Student: A loop tyrosine stands out at this site on the target, a CBM2 domain-containing protein from Micromonospora. The target sequence is: MSATDTGEVAVSYKVLNEDGSSFRARLVVSNGSGESTDWRVELRFTGDVTGISASSGPGVSVTIKDRGWYLLSGTRPLDAGSQQTVQLRFSRTGGGEYPTLCTINGSACAVG

The binder is a nanobody, and it starts as: EVQLVESGGGLVQAGGSLRLSCVASGITLSTSPVAWYRQPPGNERDWVATIYKGDTIYADSVKGRFTVSRDNAKNTLYLQMNSLEPEDTATYYCWDQRHAIWGQGTLVTVSS

Predicted complex (target, then binder):
């Protein structure tokens, strides 16, 4: 399966740097469909991740479902053929910089 | 060459068990969240279980029946599936999140 093979919305997640109590990551949301669309990313971590902050030039919203369980969405639809980059900073108490679950509009996160 | 290869799928009667394997080459699984997903016939690919740094999490539909584990020396991810139900019928895929690599899948068919 690949979301990008069908012209769908896809996301990639990359760890930029880390230390013992925090790490930074970059989320890139790509709209490969033929129309403007909303996007929603679900990130679940083990209990080691305790907090999140997110920023993006076009705007991003974060909903906290539980500790280590976050929903992110753009504050406006993402134009056809465009990308949105979200800068993420997480606080943590243990090791681990990657989510145990990552979805984009309900589908597994893909390489962007 | 970077590759994930699943095996162990087949036909099994309801109530039975199967053990799936996913062997990685070209990458080291222990540094990444690694997961099993499954795609039932005619449906989207659904998350099943993830292991990362010794922590495991499971989709509600498989808790208590499926166990994910990893053998770092063999660079292999396992899925032990017990008490199989016809609804578990799907192609099962191995996913390495850090490298964004899918395996080719192995088909599991559970007959009633």

How should I read the effects of its mutations?

Tutor: Every structure and binding effect here is computed, not measured. Each step mutates the best design so far, called the template. Numbering runs sequentially along each chain, without an antibody scheme.

Student: Step 1 makes K53Y and D55L in the binder's CDR2 loop and R98W in CDR3. What do the old residues touch, and what happens?

Tutor: The starting design has no reliable placement on the target, so we cannot assign contacts. The step is disfavored by the calculation. Trading three charges for aromatic and hydrophobic side chains leaves the placement unresolved.

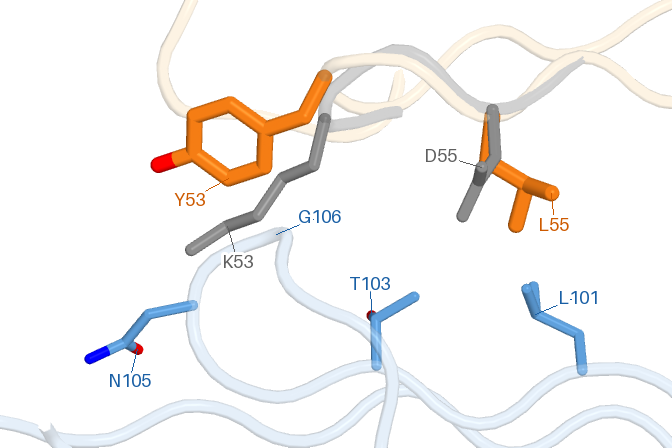
D55L and K53Y near target L101 and T103, with the old binder overlaid on the new pose, old side chains gray, new ones orange and target residues blue. In every panel, a dashed line is a polar contact in that particular model; some don't hold up in repeat predictions, and the text doesn't count them.

Student: Step 2 combines P33A in CDR1 with R98K and A100Q in CDR3. How does it fare?

Tutor: Predicted binding is weaker. The mutations remove a rigid proline, keep a positive charge and add an amide, but there are no dependable contacts to explain the result.

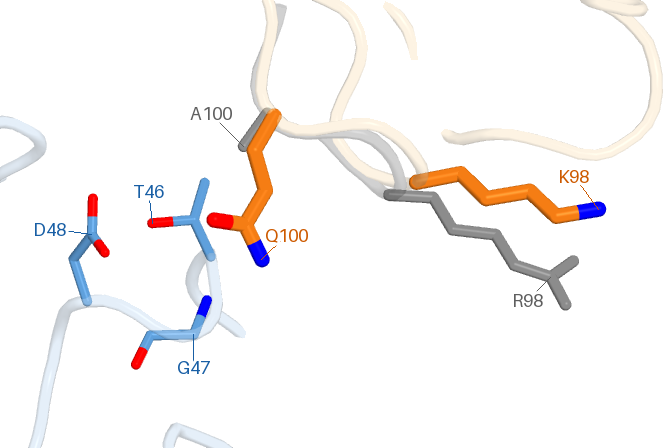
A100Q and R98K near target T46, G47 and D48, with the old binder overlaid on the new pose.

Student: And step 3, with P33M in CDR1 and W95V and A100M in CDR3?

Tutor: The calculation disfavors it. With two flexible methionines added and a large ring removed, the binder's position is still uncertain.

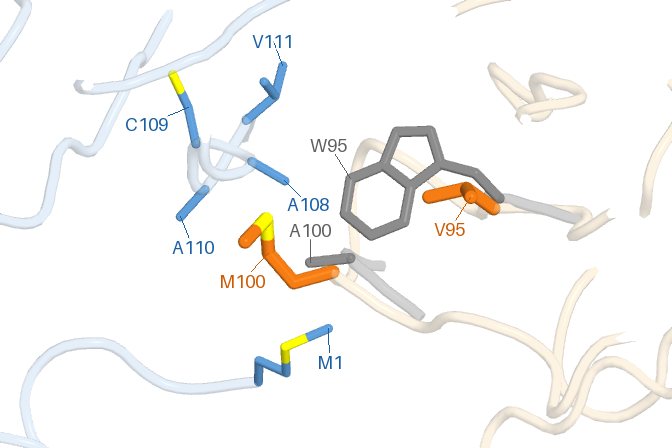
A100M and W95V near target A108 through V111, with the old binder overlaid on the new pose.

Student: What about step 4, Y52Q alone in CDR2?

Tutor: Replacing that aromatic ring with an amide weakens predicted binding. Neither structure is certain enough to say why.

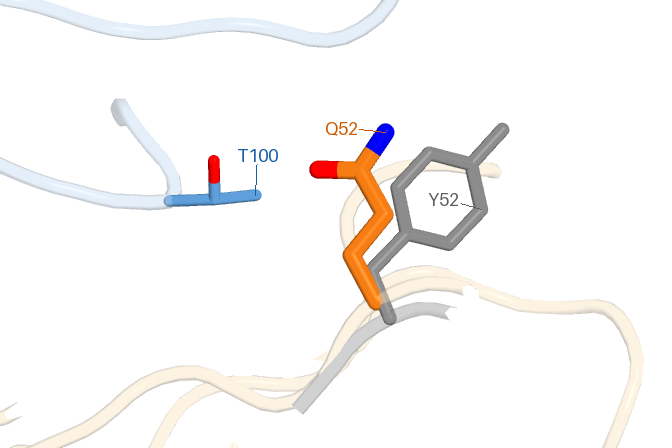
Y52Q near target T100, with the old binder overlaid on the new pose.

Student: Step 5 puts a small hydroxyl side chain in each CDR: P33T, D55T and R98S. What follows?

Tutor: This set is disfavored by the calculation, and no clear binding arrangement emerges.

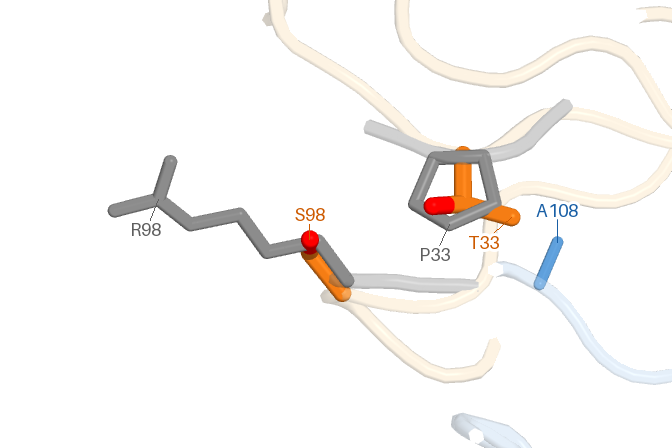
P33T and R98S near target A108, with the old binder overlaid on the new pose.

Student: Step 6 makes I57N in CDR2, with W95F and R98N in CDR3. What is the result?

Tutor: Weaker predicted binding, with no trustworthy contacts to interpret. The starting design remains the template.

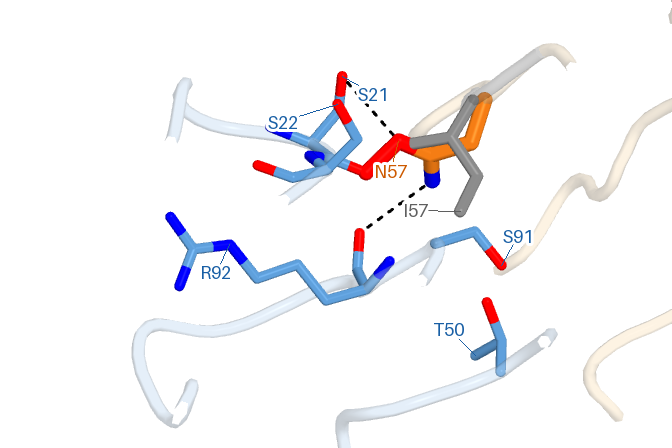
I57N near target S21, S22 and R92, with the old binder overlaid on the new pose.

Student: Step 7 shortens a polar CDR3 side chain with Q97S. What does that do?

Tutor: Predicted binding is much stronger, and this becomes the template. The binder now has a well-defined position, with the backbone of its S97 hydrogen bonding to the backbone of target V111. That bond does not use the side chain, so serine may act indirectly, helping this version of the loop settle.

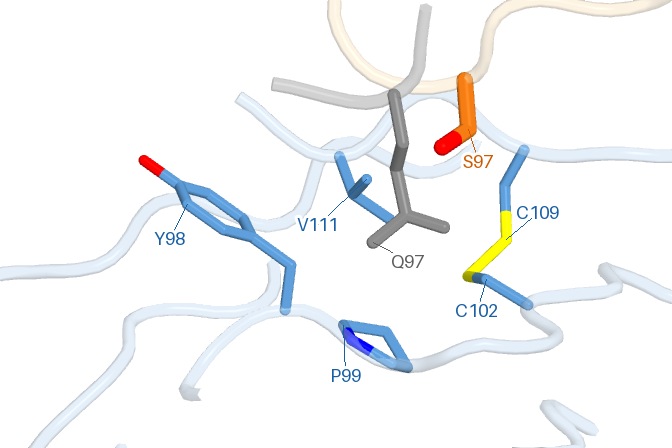
Q97S with target Y98, P99, C102, C109 and V111.

Student: Step 8 is R98H in CDR3. What does the arginine touch?

Tutor: Binder R98 lies against the target's loop tyrosine, Y98, and hydrogen bonds to it. The mutation is strongly disfavored by the calculation, and the placement becomes uncertain. Histidine is shorter and usually neutral, so with these neighboring residues it may be unable to replace arginine's interactions.

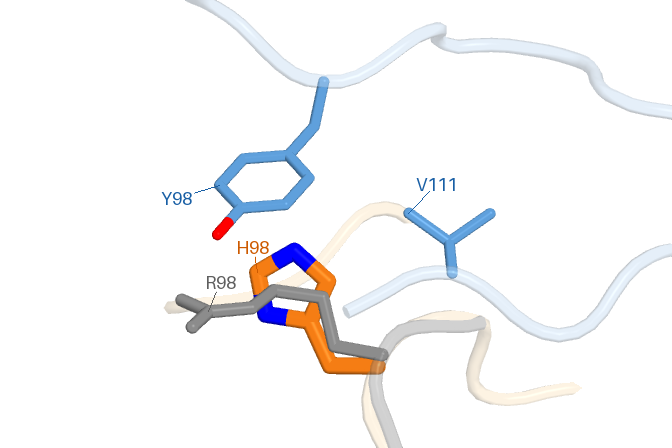
R98H with target Y98 and V111.

Student: Step 9 brings P33W, Y52G and R98Y together. Which contacts are involved?

Tutor: All three old residues touch target Y98; binder P33 also meets target P99, and binder Y52 meets target T100. Predicted binding is much weaker, with no reliable interface. Adding two rings and removing another could upset the fit around the target tyrosine, but no single mutation can be blamed.

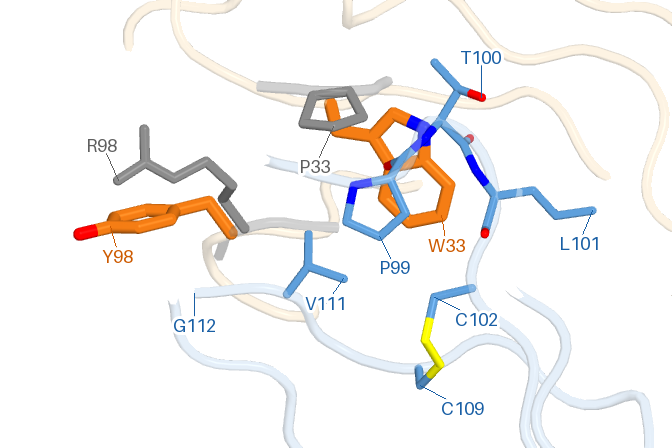
P33W and R98Y near target P99, T100 and V111, with the variant overlaid on the template's pose.

Student: Step 10 is Y52N, changing only the CDR2 ring that rests on target Y98 and T100. How does it compare?

Tutor: The calculation strongly disfavors it, and the binder loses its defined position. A small amide probably cannot cover the surface that the broad ring does.

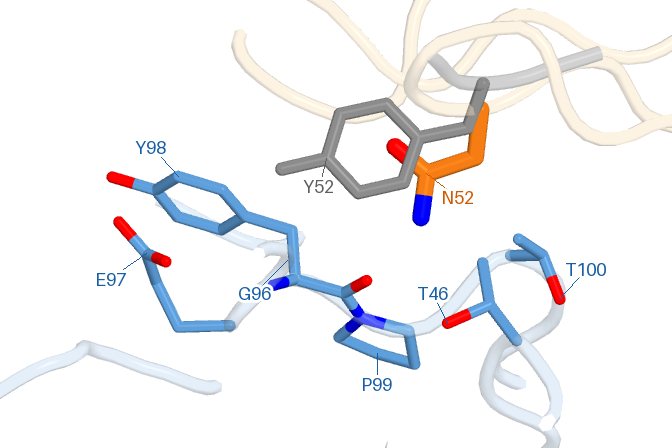
Y52N near target Y98, P99 and T100, with the variant overlaid on the template's pose.

Student: In step 11, S97M changes the CDR3 residue whose backbone bonds to target V111. What happens?

Tutor: Predicted binding becomes much weaker, and the new contacts cannot be established. Methionine has the same backbone groups, so perhaps its nonpolar side chain is poorly suited to the polar target backbone nearby.

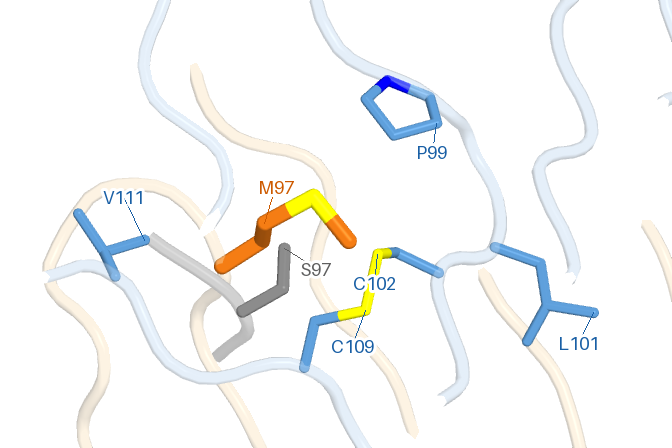
S97M with target P99, L101, C102, C109 and V111.

Student: Step 12, R98Q, replaces the arginine against target Y98 with a neutral amide. And the outcome?

Tutor: It is heavily disfavored by the calculation, leaving no dependable placement. Glutamine can hydrogen bond too, which suggests that this ability alone is insufficient in this template.

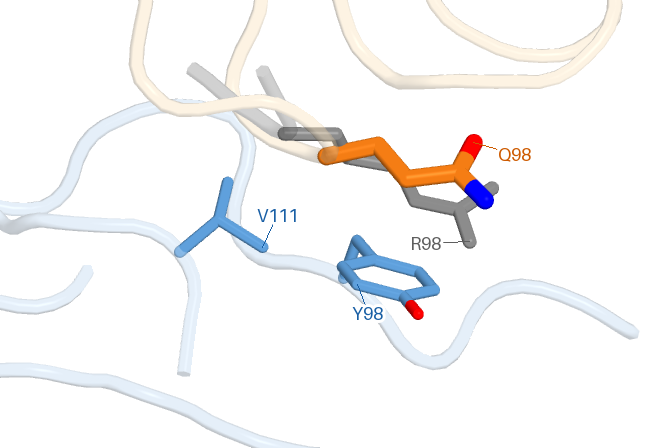
R98Q with target Y98 and V111.

Student: Step 13 combines P33A, S97Q and R98H. Beforehand, the proline touches target Y98 and P99, the serine bonds to target V111, and the arginine engages target Y98. How does the combination fare?

Tutor: It is favored by the calculation and becomes the template. Binder A33 sits against target T100. Binder Q97 keeps the backbone bond to V111, hydrogen bonds to the target backbone at P99, T100 and C102, and nestles against target L101, C102 and V111. Binder H98 touches target Y98 and V111 without arginine's hydrogen bond.

Elsewhere, binder D55 gains a hydrogen bond to target T46 and binder W95 gains contact with target C109, while binder T50 loses its bond to the backbone of target T100.

Context seems to matter: Q97 restores the starting residue, and R98H alone is strongly disfavored. Removing the proline may let the loops shift so that glutamine's amide reaches the target backbone. That is an inference, since no variant isolates P33A, and it also appears in the disfavored step 2.

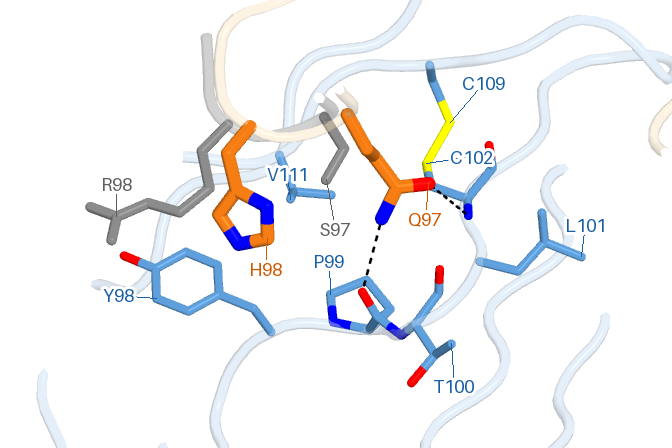
S97Q and R98H with target Y98 through C102, C109 and V111.

Student: Step 14 makes I57M in CDR2. What is the isoleucine doing?

Tutor: It rests against target R44 and T100. With methionine, predicted binding is much weaker and the placement is uncertain. Both side chains are hydrophobic, so isoleucine's compact, branched shape may be what matters.

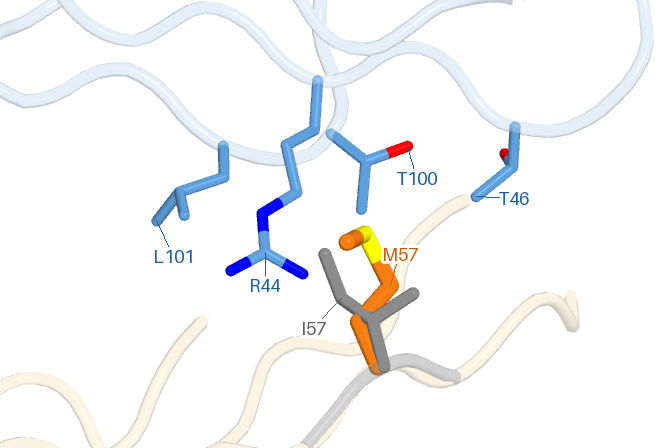
I57M near target R44 and T100, with the variant overlaid on the template's pose.

Student: Step 15 changes its CDR2 neighbor with T56I. What does that threonine touch?

Tutor: Nothing on the target consistently. Predicted binding is stronger, and the mutation joins the template. Isoleucine makes no lasting target contact either, so contacts do not explain the gain. An effect on the loop's shape is possible.

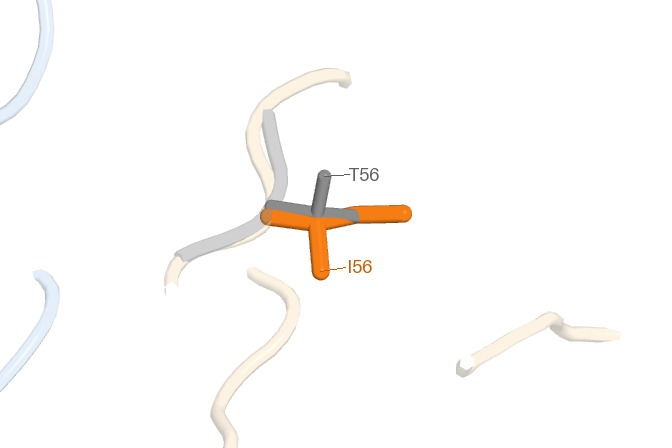
T56I, with no target residue close enough to be drawn.

Student: Step 16 is I57S, at the binder position against target R44 and T100. What comes of it?

Tutor: The calculation strongly disfavors it, and the interface is no longer well defined. Small, polar serine probably leaves the space unfilled. Together with I57M, this suggests that both bulk and shape count.

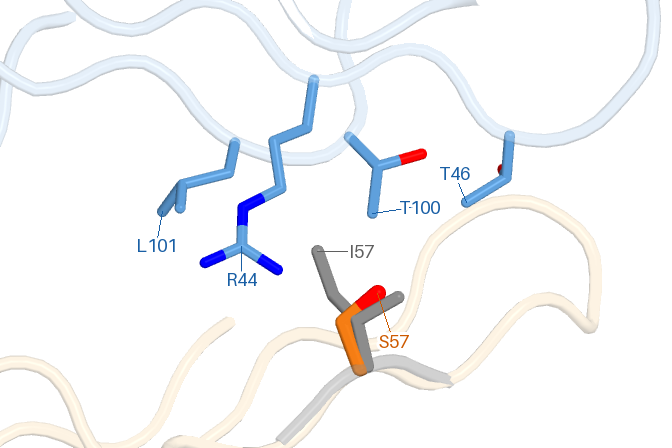
I57S near target R44 and T100, with the variant overlaid on the template's pose.

Student: Which design is best overall?

Tutor: The template from step 15, which differs from the start by P33A, T56I and R98H. Its predicted binding is much stronger than the starting design's, and its interface is modelled with confidence. Its sequence is: EVQLVESGGGLVQAGGSLRLSCVASGITLSTSAVAWYRQPPGNERDWVATIYKGDIIYADSVKGRFTVSRDNAKNTLYLQMNSLEPEDTATYYCWDQHHAIWGQGTLVTVSS

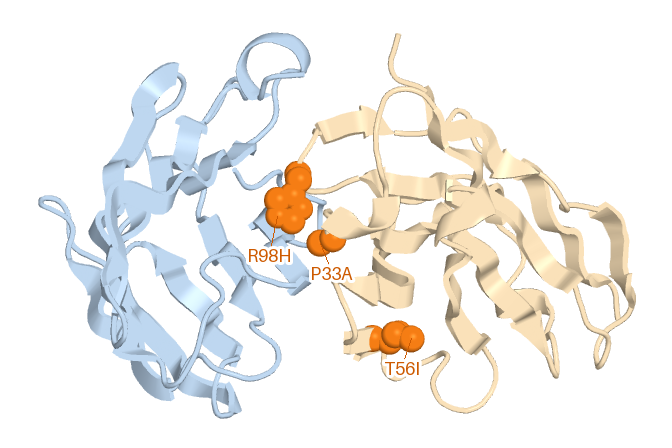
The whole final complex, with the target pale blue, the binder pale orange and side chains that differ from the start as orange spheres.

Student: So what does this target want from a binder?

Tutor: The predictions favor hydrogen bonds to its backbone, surrounded by closely fitting side chains. Binder Q97 supplies an amide for the target backbone at P99, T100 and C102 when A33 and H98 accompany it; alongside P33 and R98, serine is preferred there. The rings of binder Y52 and H98 meet target Y98, small A33 meets target T100, and branched, hydrophobic I57 fits against target R44 and T100. Isoleucine is also favored at binder position 56, without steady contact.

Around that center, binder D55 hydrogen bonds to target T46, and binder W95 covers target A108 through A110. The binder's framework adds aromatic contacts, with Y37 and W102 on target A108 and W47 on target R44 and L101, though no step tests these outer residues individually.

The predictions argue against replacing the ring at binder position 52 with an amide, putting methionine or serine at 57, putting methionine at 97, or swapping R98 for histidine or glutamine while P33 and S97 remain. They favor choosing positions 33, 97 and 98 as a set.